# Side-chain swaps in an antibody Fv against a glycosyltransferase subfamily 4-like domain

The target was a glycosyltransferase subfamily 4-like N-terminal domain-containing protein from Alphaproteobacteria.

Target sequence: MKKYKLLYFVSEDEYFLSHKIFQAKDALKNKFDVMIICNFTKYEKRIRSKGFKTQNINFNRKSINPINNITCLIRLLKIIHTFKPNIIQCFALKPILITTIALS

Starting Fv, with heavy (HC) and light (LC) chains each numbered sequentially: VH: QVQLQQSGPELVKPGASVKISCKASGYTFTDYIMNWVKQRPGQGLEWIGRIVPEDDVTNYSEKFKGKATLTADKSSSTAYMHLSSLTSVDSAVYFCARRPDYGDSDDDQDYWGQGTSVTVSS VL: DILLTQSPAILSVSPGERVSLSCRASQSVLNYLHWYQQRTNGSPRPLIKYADLSASGIPSRFSGSGSGTDFTLNINSVESEDIADYFCQQVFDNTYTFGAGTKLELK

In silico complex, binder last:
Amino acid sequence: MKKYKLLYFVSEDEYFLSHKIFQAKDALKNKFDVMIICNFTKYEKRIRSKGFKTQNINFNRKSINPINNITCLIRLLKIIHTFKPNIIQCFALKPILITTIALS
Amino acid sequence: QVQLQQSGPELVKPGASVKISCKASGYTFTDYIMNWVKQRPGQGLEWIGRIVPEDDVTNYSEKFKGKATLTADKSSSTAYMHLSSLTSVDSAVYFCARRPDYGDSDDDQDYWGQGTSVTVSS
Amino acid sequence: DILLTQSPAILSVSPGERVSLSCRASQSVLNYLHWYQQRTNGSPRPLIKYADLSASGIPSRFSGSGSGTDFTLNINSVESEDIADYFCQQVFDNTYTFGAGTKLELK
Repeated sequence: MKKYKLLYFVSEDEYFLSHKIFQAKDALKNKFDVMIICNFTKYEKRIRSKGFKTQNINFNRKSINPINNITCLIRLLKIIHTFKPNIIQCFALKPILITTIALS
Repeated sequence: QVQLQQSGPELVKPGASVKISCKASGYTFTDYIMNWVKQRPGQGLEWIGRIVPEDDVTNYSEKFKGKATLTADKSSSTAYMHLSSLTSVDSAVYFCARRPDYGDSDDDQDYWGQGTSVTVSS
Repeated sequence: DILLTQSPAILSVSPGERVSLSCRASQSVLNYLHWYQQRTNGSPRPLIKYADLSASGIPSRFSGSGSGTDFTLNINSVESEDIADYFCQQVFDNTYTFGAGTKLELK
């Protein structure tokens, strides 16, 4: 039986908990494998304790350092290649741009 | 202090069922995932499954689907594992374990119960 | 299922030696790998979480490294109390799996 894989790419862990947690829990109840990618600061353990997988990507939303953006892209490509999500949901501009590049 | 107290040893006949309990104390039961692990004598560890006590979401190893059923009682902070249609290969020690976790909290330790021995005799 | 291969199966050491225990996954598990110690008749004790993060209360002589498919547990200077079985576990897949373990024993 194939299990569908859902990847959330959010900029902040607090945003995921306040805005996306219910949708994500519904996916878990429907037997999705769910991973959250974020620059975690406070809530990574709490998110994992609800049944989610987490991967930390250190990015600064305001960073102009191109090495940081390239590092994030390389890590995202590795995660996507390994996890093989069927669905990727991105929230905020920088995650959307990085993911669009990674999938091209 | 965190403690996982499991129910006592079980000696049963083939074909019977058992229900093992794992009572949690010293932490908020619904905030942590509960895992169950099997270990036959002199053997390694086998993951059976896990349950999220907050909403009863479960995942099972394929080997244990139909064999094990995980439940949680929030009011008593107790996780349960029901094992059905027991045979000799089900003789083992069974552990409950609060999920391995980490973060910036002081209470991010992983805790294991003392184990429950199940012996299936002919 | 993701197969974890631990090597060596048995490792004989003297106190004070530095040892490295290997765990290899049949496919990438990113950093979703944990290490456990189990003394005779004891419950498993967490040592290393997520490949390289020490569990609470674990002596600094224990460290972990690796990602993807190749992982290592290091014990910098073995003490007699470290004689135990050591297991790796992956939690990347929906079905978690353990390695068969490495038995650490005294010469």

All structures and binding outcomes were computational predictions, and none was measured.

## Step 1. HC I33P

HC Ile33, in CDR-H1, rested against Ser49 on a target helix. With proline in its place, predicted affinity decreased sharply, and no reliable pose emerged. Proline lacks a backbone NH and restricts the chain, so it may have distorted the loop. The starting design remained the running best.

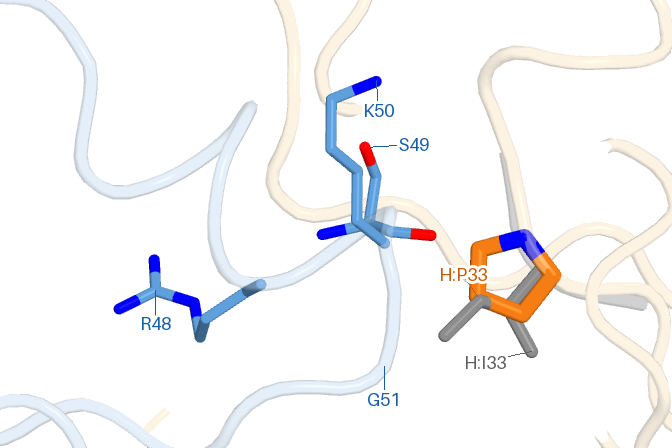
HC I33P beside target Arg48, Ser49, Lys50 and Gly51, with the old side chain in gray, the new in orange and target residues in blue. In every panel, a dashed line is a polar contact in that particular model; the text follows the consensus of the predictions, so the two can differ.

## Step 2. HC Y102G

HC Tyr102, in CDR-H3, made a backbone hydrogen bond with target Arg48. The glycine variant outperformed the starting design in silico and became the running best. Glycine only grazed the target, but HC Asp104 gained a salt bridge with target Arg46, while HC Asp101 and HC Val57 settled against target Arg48 and Leu28, respectively. Removing the ring probably let the loop fit the helix better.

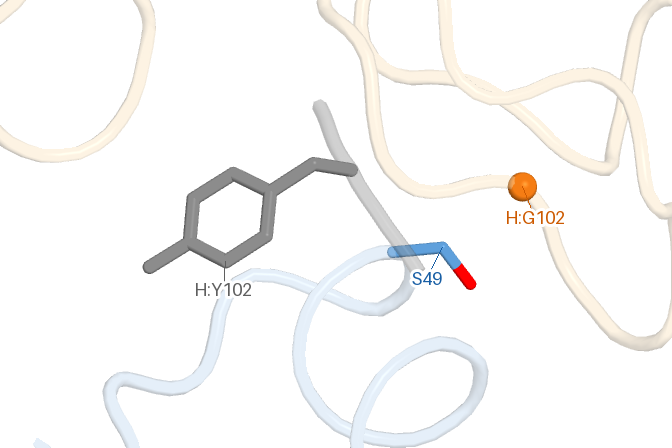
HC Y102G near target Ser49, with the old binder superimposed on the new pose.

## Step 3. HC I33P + D110S

HC Ile33 lay against target Ser49, whereas HC Asp110, in CDR-H3, had no lasting target contact. Predicted affinity decreased, and the pair was dropped. Neither new residue engaged the target, and CDR-H2 lost its contacts with target Leu28, Lys50 and Gly51 through HC Val57, Val52 and Arg50. Given step 1, proline was the likelier cause.

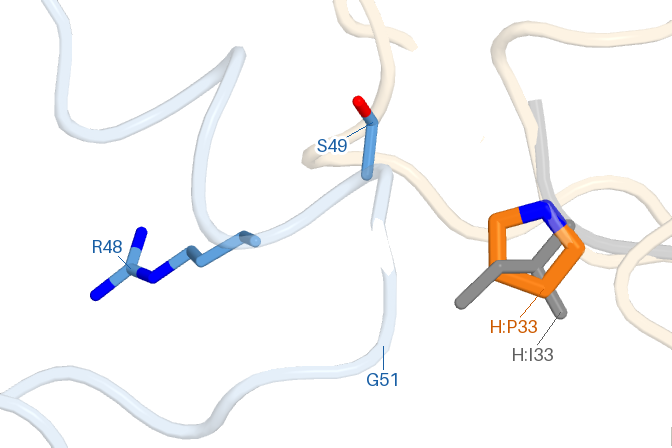
HC I33P with target Arg48, Ser49 and Gly51.

## Step 4. HC I33P + D101L and LC L53Q

Besides replacing HC Ile33 at target Ser49, this step changed HC Asp101, salt-bridged to target Arg48, and LC Leu53, a CDR-L2 residue without steady contact. The combination underperformed the running best in silico. Proline still touched Ser49, and leucine lay along target Lys45, Arg48 and Ser49. However, the Arg48 salt bridge was gone, as was that between HC Asp104 and target Arg46. Lost charge pairing may have compounded the cost of proline.

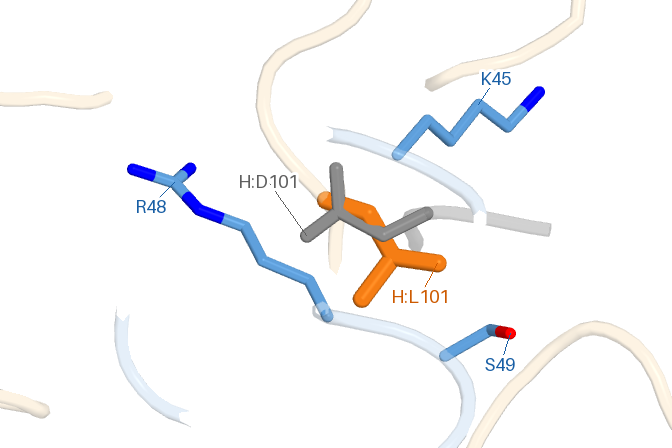
HC D101L with target Lys45, Arg48 and Ser49.

## Step 5. HC D31G + D101N and LC Y50L

HC Asp31 brushed target Ser49, HC Asp101 paired with target Arg48, and LC Tyr50 leaned on that same arginine. Together, the swaps decreased predicted affinity and were discarded. Asparagine touched target Lys45 and Ser49 and made a backbone hydrogen bond to Arg48, which leucine scarcely reached. The salt bridges from HC Asp104 and Asp108 to target Arg46 and Lys45 also vanished. Removing acids probably suited this basic helix poorly.

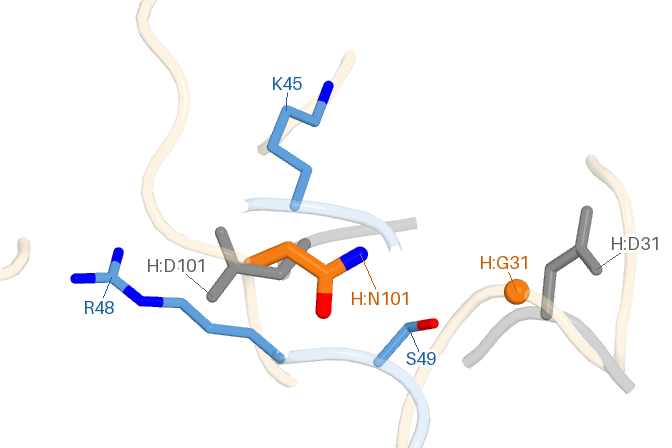
HC D101N + D31G with target Lys45, Arg48 and Ser49.

## Step 6. HC D55S + D101Y

HC Asp55, in CDR-H2, formed a salt bridge with target Lys25 and touched Lys29, while HC Asp101 paired with target Arg48. This variant underperformed badly in silico and could not be placed with confidence. Neutralizing acids at separate basic patches was a plausible cause, although the bulk of tyrosine may also have mattered.

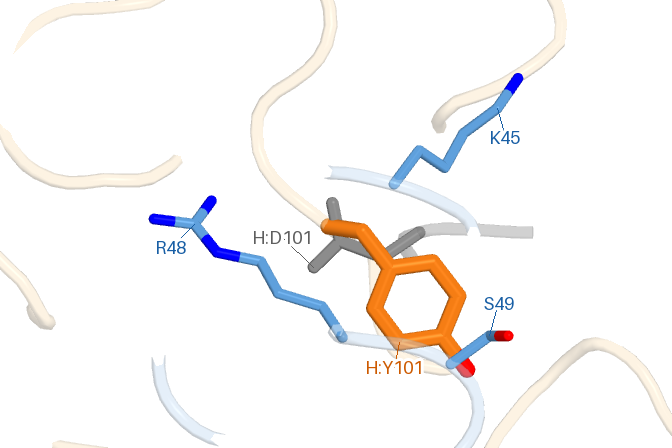
HC D101Y with target Lys45, Arg48 and Ser49.

## Step 7. HC R50P + D55E

HC Arg50, in CDR-H2, hydrogen-bonded to the backbone of Gly51 in a target loop, and HC Asp55 paired with target Lys25. Predicted affinity decreased steeply, leaving no dependable pose and the running best unchanged. Because glutamate preserved the charge, proline seemed the more disruptive swap, though neither was tested alone.

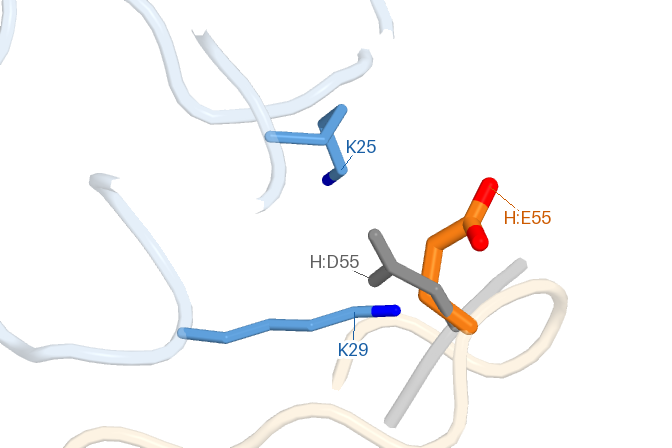
HC D55E near target Lys25 and Lys29, with the variant superimposed on the earlier design's pose.

## Step 8. LC V91T + D93S

In CDR-L3, LC Val91 grazed target Lys53, and LC Asp93 sat close to the like charge of Asp33 on a target strand. Predicted affinity increased, making this variant the running best. Both new residues touched the target only lightly, and HC Asp101 gained contact with target Lys45. Relief of the repulsion between aspartates was the simplest explanation, but a contribution from threonine could not be excluded.

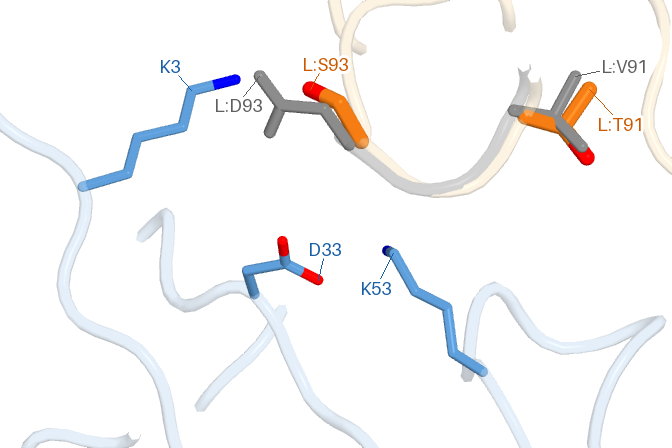
LC D93S + V91T with target Lys3, Asp33 and Lys53.

## Step 9. HC I33P

HC Ile33, still against target Ser49, was swapped alone in the updated design. The variant underperformed the running best in silico by a wide margin. Proline retained the Ser49 contact, so the contacts did not explain the loss, and backbone strain remained a possibility.

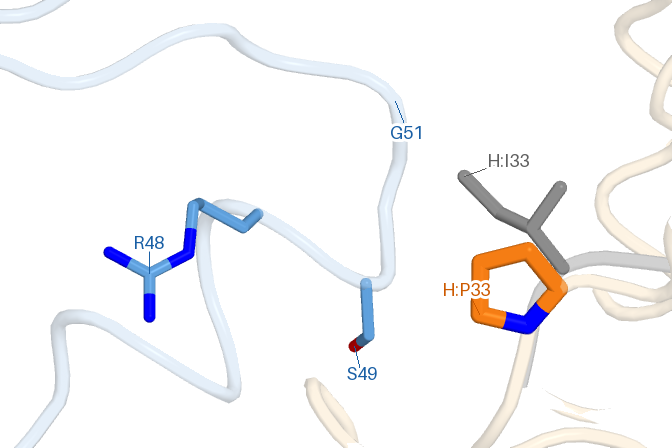
HC I33P alongside target Arg48, Ser49 and Gly51.

## Step 10. HC D101L

HC Asp101 lay against target Lys45 and Arg48, forming a salt bridge with the latter. Leucine alone decreased predicted affinity and was not retained. It covered target Lys45, Arg48 and Ser49 and made a backbone hydrogen bond to Arg48. Target Lys45 gained a hydrogen bond from HC Tyr32 and exchanged HC Asp108 for HC Asp107 as its acidic partner. The added packing apparently failed to repay the lost charge.

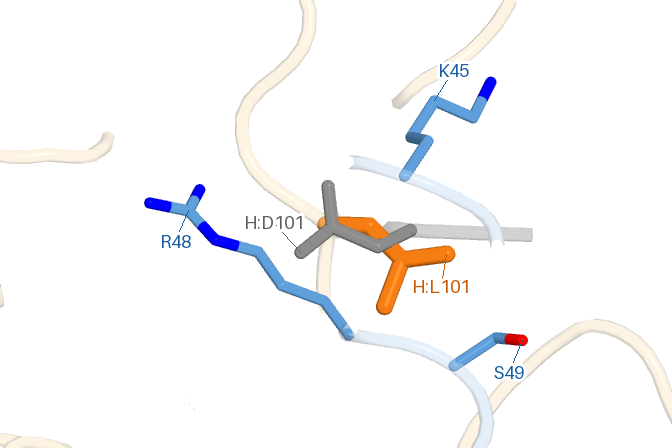
HC D101L beside target Lys45, Arg48 and Ser49.

## Step 11. HC R99E + D101L and LC A55E

HC Asp101 was salt-bridged to target Arg48, while HC Arg99 in CDR-H3 and LC Ala55 in CDR-L2 had no persistent target contact. The triple variant outperformed the running best in silico and replaced it. Leucine made the same contacts as in step 10, HC Tyr32 engaged target Lys45, and LC Asn94 lost its hydrogen bond to target Lys53.

Since leucine alone had been unfavorable, the gain depended on one or both glutamates. Neither held a steady contact, suggesting that they acted through longer-range attraction to the lysine-rich target or through loop shape.

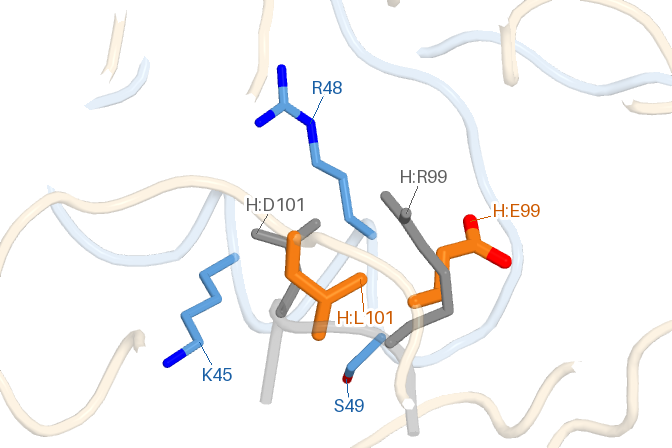
HC D101L + R99E with target Lys45, Arg48 and Ser49.

## Step 12. HC G102M

HC Gly102 made only glancing contact with target Lys45 and Arg48. Methionine brought a large decrease in predicted affinity and was rejected. It reached target Glu44 and Arg48, but HC Leu101 lost its backbone hydrogen bond to Arg48, and HC Tyr32 let go of target Lys45. As with the original tyrosine, a large side chain here seemed to displace useful neighbors.

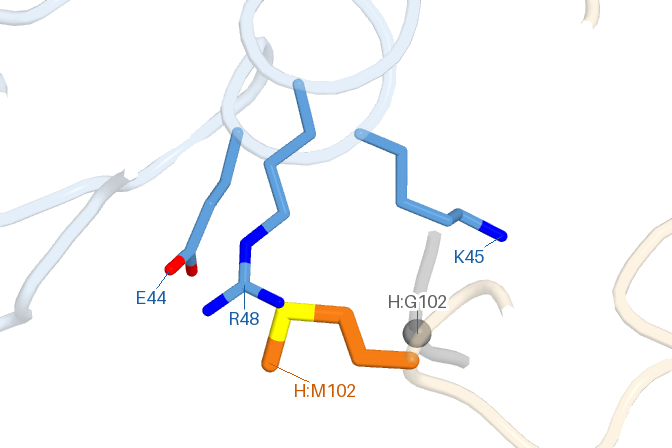
HC G102M with target Glu44, Lys45 and Arg48.

## Step 13. HC V52I + E54G + E99D

Target Lys50 was held in CDR-H2 by packing from HC Val52 and a salt bridge from HC Glu54, whereas HC Glu99 had no stable contact. The variant underperformed in silico and was set aside. Isoleucine only skimmed the target, and neither glycine nor aspartate engaged it. The hydrogen bonds from HC Arg50 to target Gly51 and HC Tyr32 to target Lys45 also disappeared. A looser hold on Lys50 probably contributed.

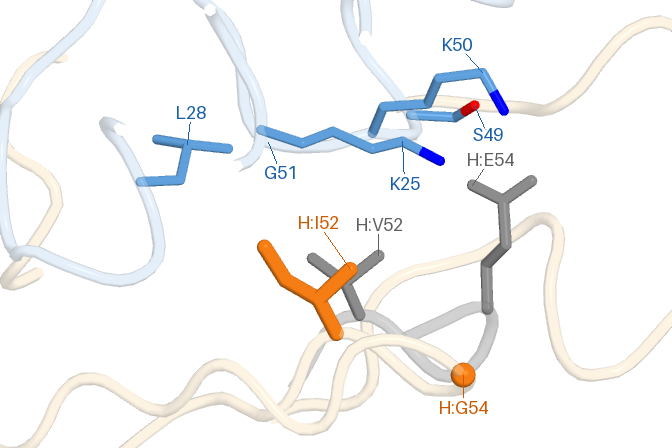
HC V52I + E54G with target Lys25, Leu28, Ser49, Lys50 and Gly51.

## Step 14. HC L101G and LC N31Q + N94F

HC Leu101 spanned target Lys45, Arg48 and Ser49, LC Asn31 hydrogen-bonded to target Gln55, and LC Asn94 brushed target Asp33 and Lys53. Predicted affinity decreased, so the running best stood. Glutamine kept the Gln55 bond and phenylalanine met target Asp33, Val34 and Lys53, but glycine gave up the helix packing. Target Lys53 also lost its hydrogen bond with the LC Phe92 backbone and lay near the like-charged HC Arg50. Any of these losses, or that repulsion, could have outweighed the new aromatic contact.

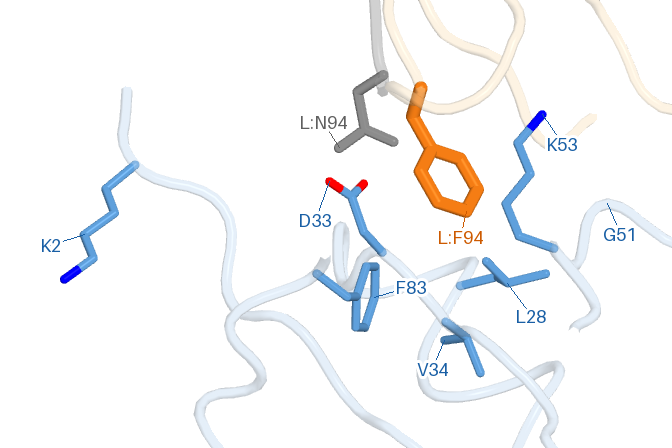
LC N94F with target Lys2, Leu28, Asp33, Val34, Gly51, Lys53 and Phe83.

## Step 15. LC L30Q

LC Leu30, in CDR-L1, nestled between Gln55 on a target strand and Thr82 on a target helix. The glutamine variant severely underperformed the running best in silico, with no trustworthy pose. This single swap suggested that the site needed nonpolar packing, which an amide could not supply.

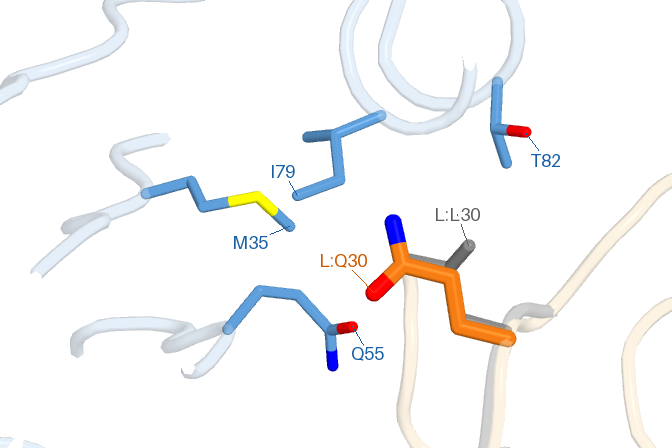
LC L30Q near target Met35, Gln55, Ile79 and Thr82, with the variant superimposed on the earlier design's pose.

## Step 16. HC I33Q + R50Q

HC Ile33 contacted target Ser49, and HC Arg50 hydrogen-bonded to the target Gly51 backbone. The glutamines decreased predicted affinity and were not kept. HC Gln33 found a hydrogen bond to the target Arg48 backbone, but HC Gln50 made no lasting contact, and HC Val52 slipped off target Lys50. Glutamine may have been too short to replace arginine, although the swaps were not separated.

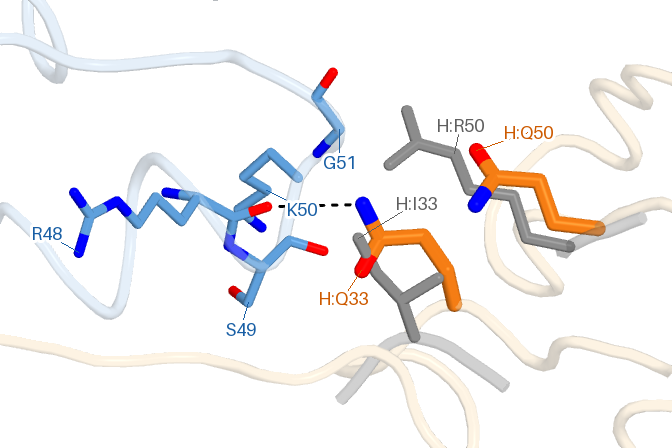
HC I33Q + R50Q with target Arg48, Ser49, Lys50 and Gly51.

## Step 17. HC E54M

HC Glu54 formed a salt bridge with target Lys50. With methionine there, the design underperformed the running best in silico. The uncharged side chain found no steady partner, which, as in step 13, pointed to the value of an acid opposite this lysine.

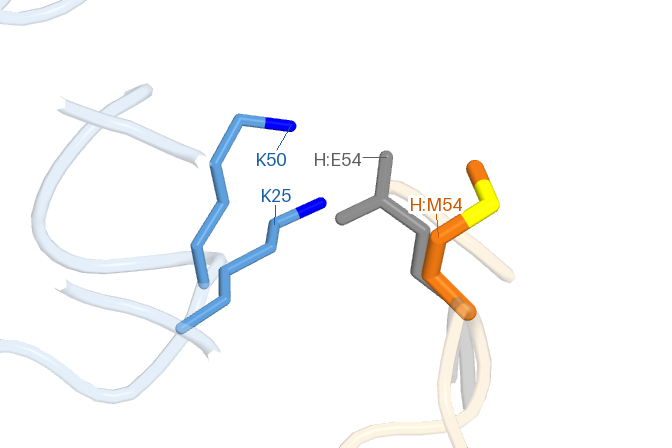
HC E54M with target Lys25 and Lys50.

## The final design and the target's preferences

The best design came from step 11 and carried HC R99E + D101L + Y102G and LC A55E + V91T + D93S. Its interface was confidently modelled, and it far outperformed the starting design in silico.

Final Fv: VH: QVQLQQSGPELVKPGASVKISCKASGYTFTDYIMNWVKQRPGQGLEWIGRIVPEDDVTNYSEKFKGKATLTADKSSSTAYMHLSSLTSVDSAVYFCAREPLGGDSDDDQDYWGQGTSVTVSS VL: DILLTQSPAILSVSPGERVSLSCRASQSVLNYLHWYQQRTNGSPRPLIKYADLSESGIPSRFSGSGSGTDFTLNINSVESEDIADYFCQQTFSNTYTFGAGTKLELK

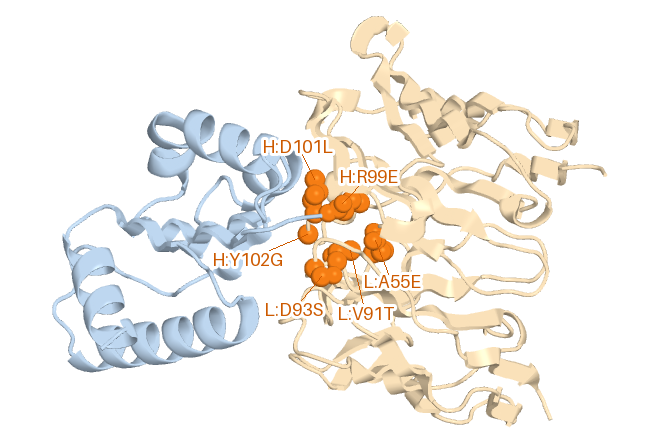
The final complex, with the target in pale blue, the binder in pale orange and side chains that differ from the start as orange spheres.

The predictions favored an acidic heavy chain facing the target's basic helices. In the final model, HC Asp31, Glu54, Asp55 and Asp108 paired with target Arg46, Lys50, Lys25 and Lys45, respectively, although only HC Glu54 was tested alone. HC Ile33 against target Ser49 and HC Arg50 at the target Gly51 backbone were best left intact. CDR-H3 did best with glycine at HC 102, and leucine at HC 101 appeared in an improved design only alongside the added glutamates.

On the light chain, the predictions favored nonpolar LC Leu30 against target Gln55 and Thr82, and a neutral residue at LC 93 near target Asp33. LC Asn31, Tyr32 and Phe92 supplied hydrogen bonds along the target strand from Lys53 to Gln55. The predictions argued against proline at HC 33 and probably HC 50, bulk at HC 102, a polar swap at LC 30, and removing acids that faced the target's lysines and arginines without compensating for their charge.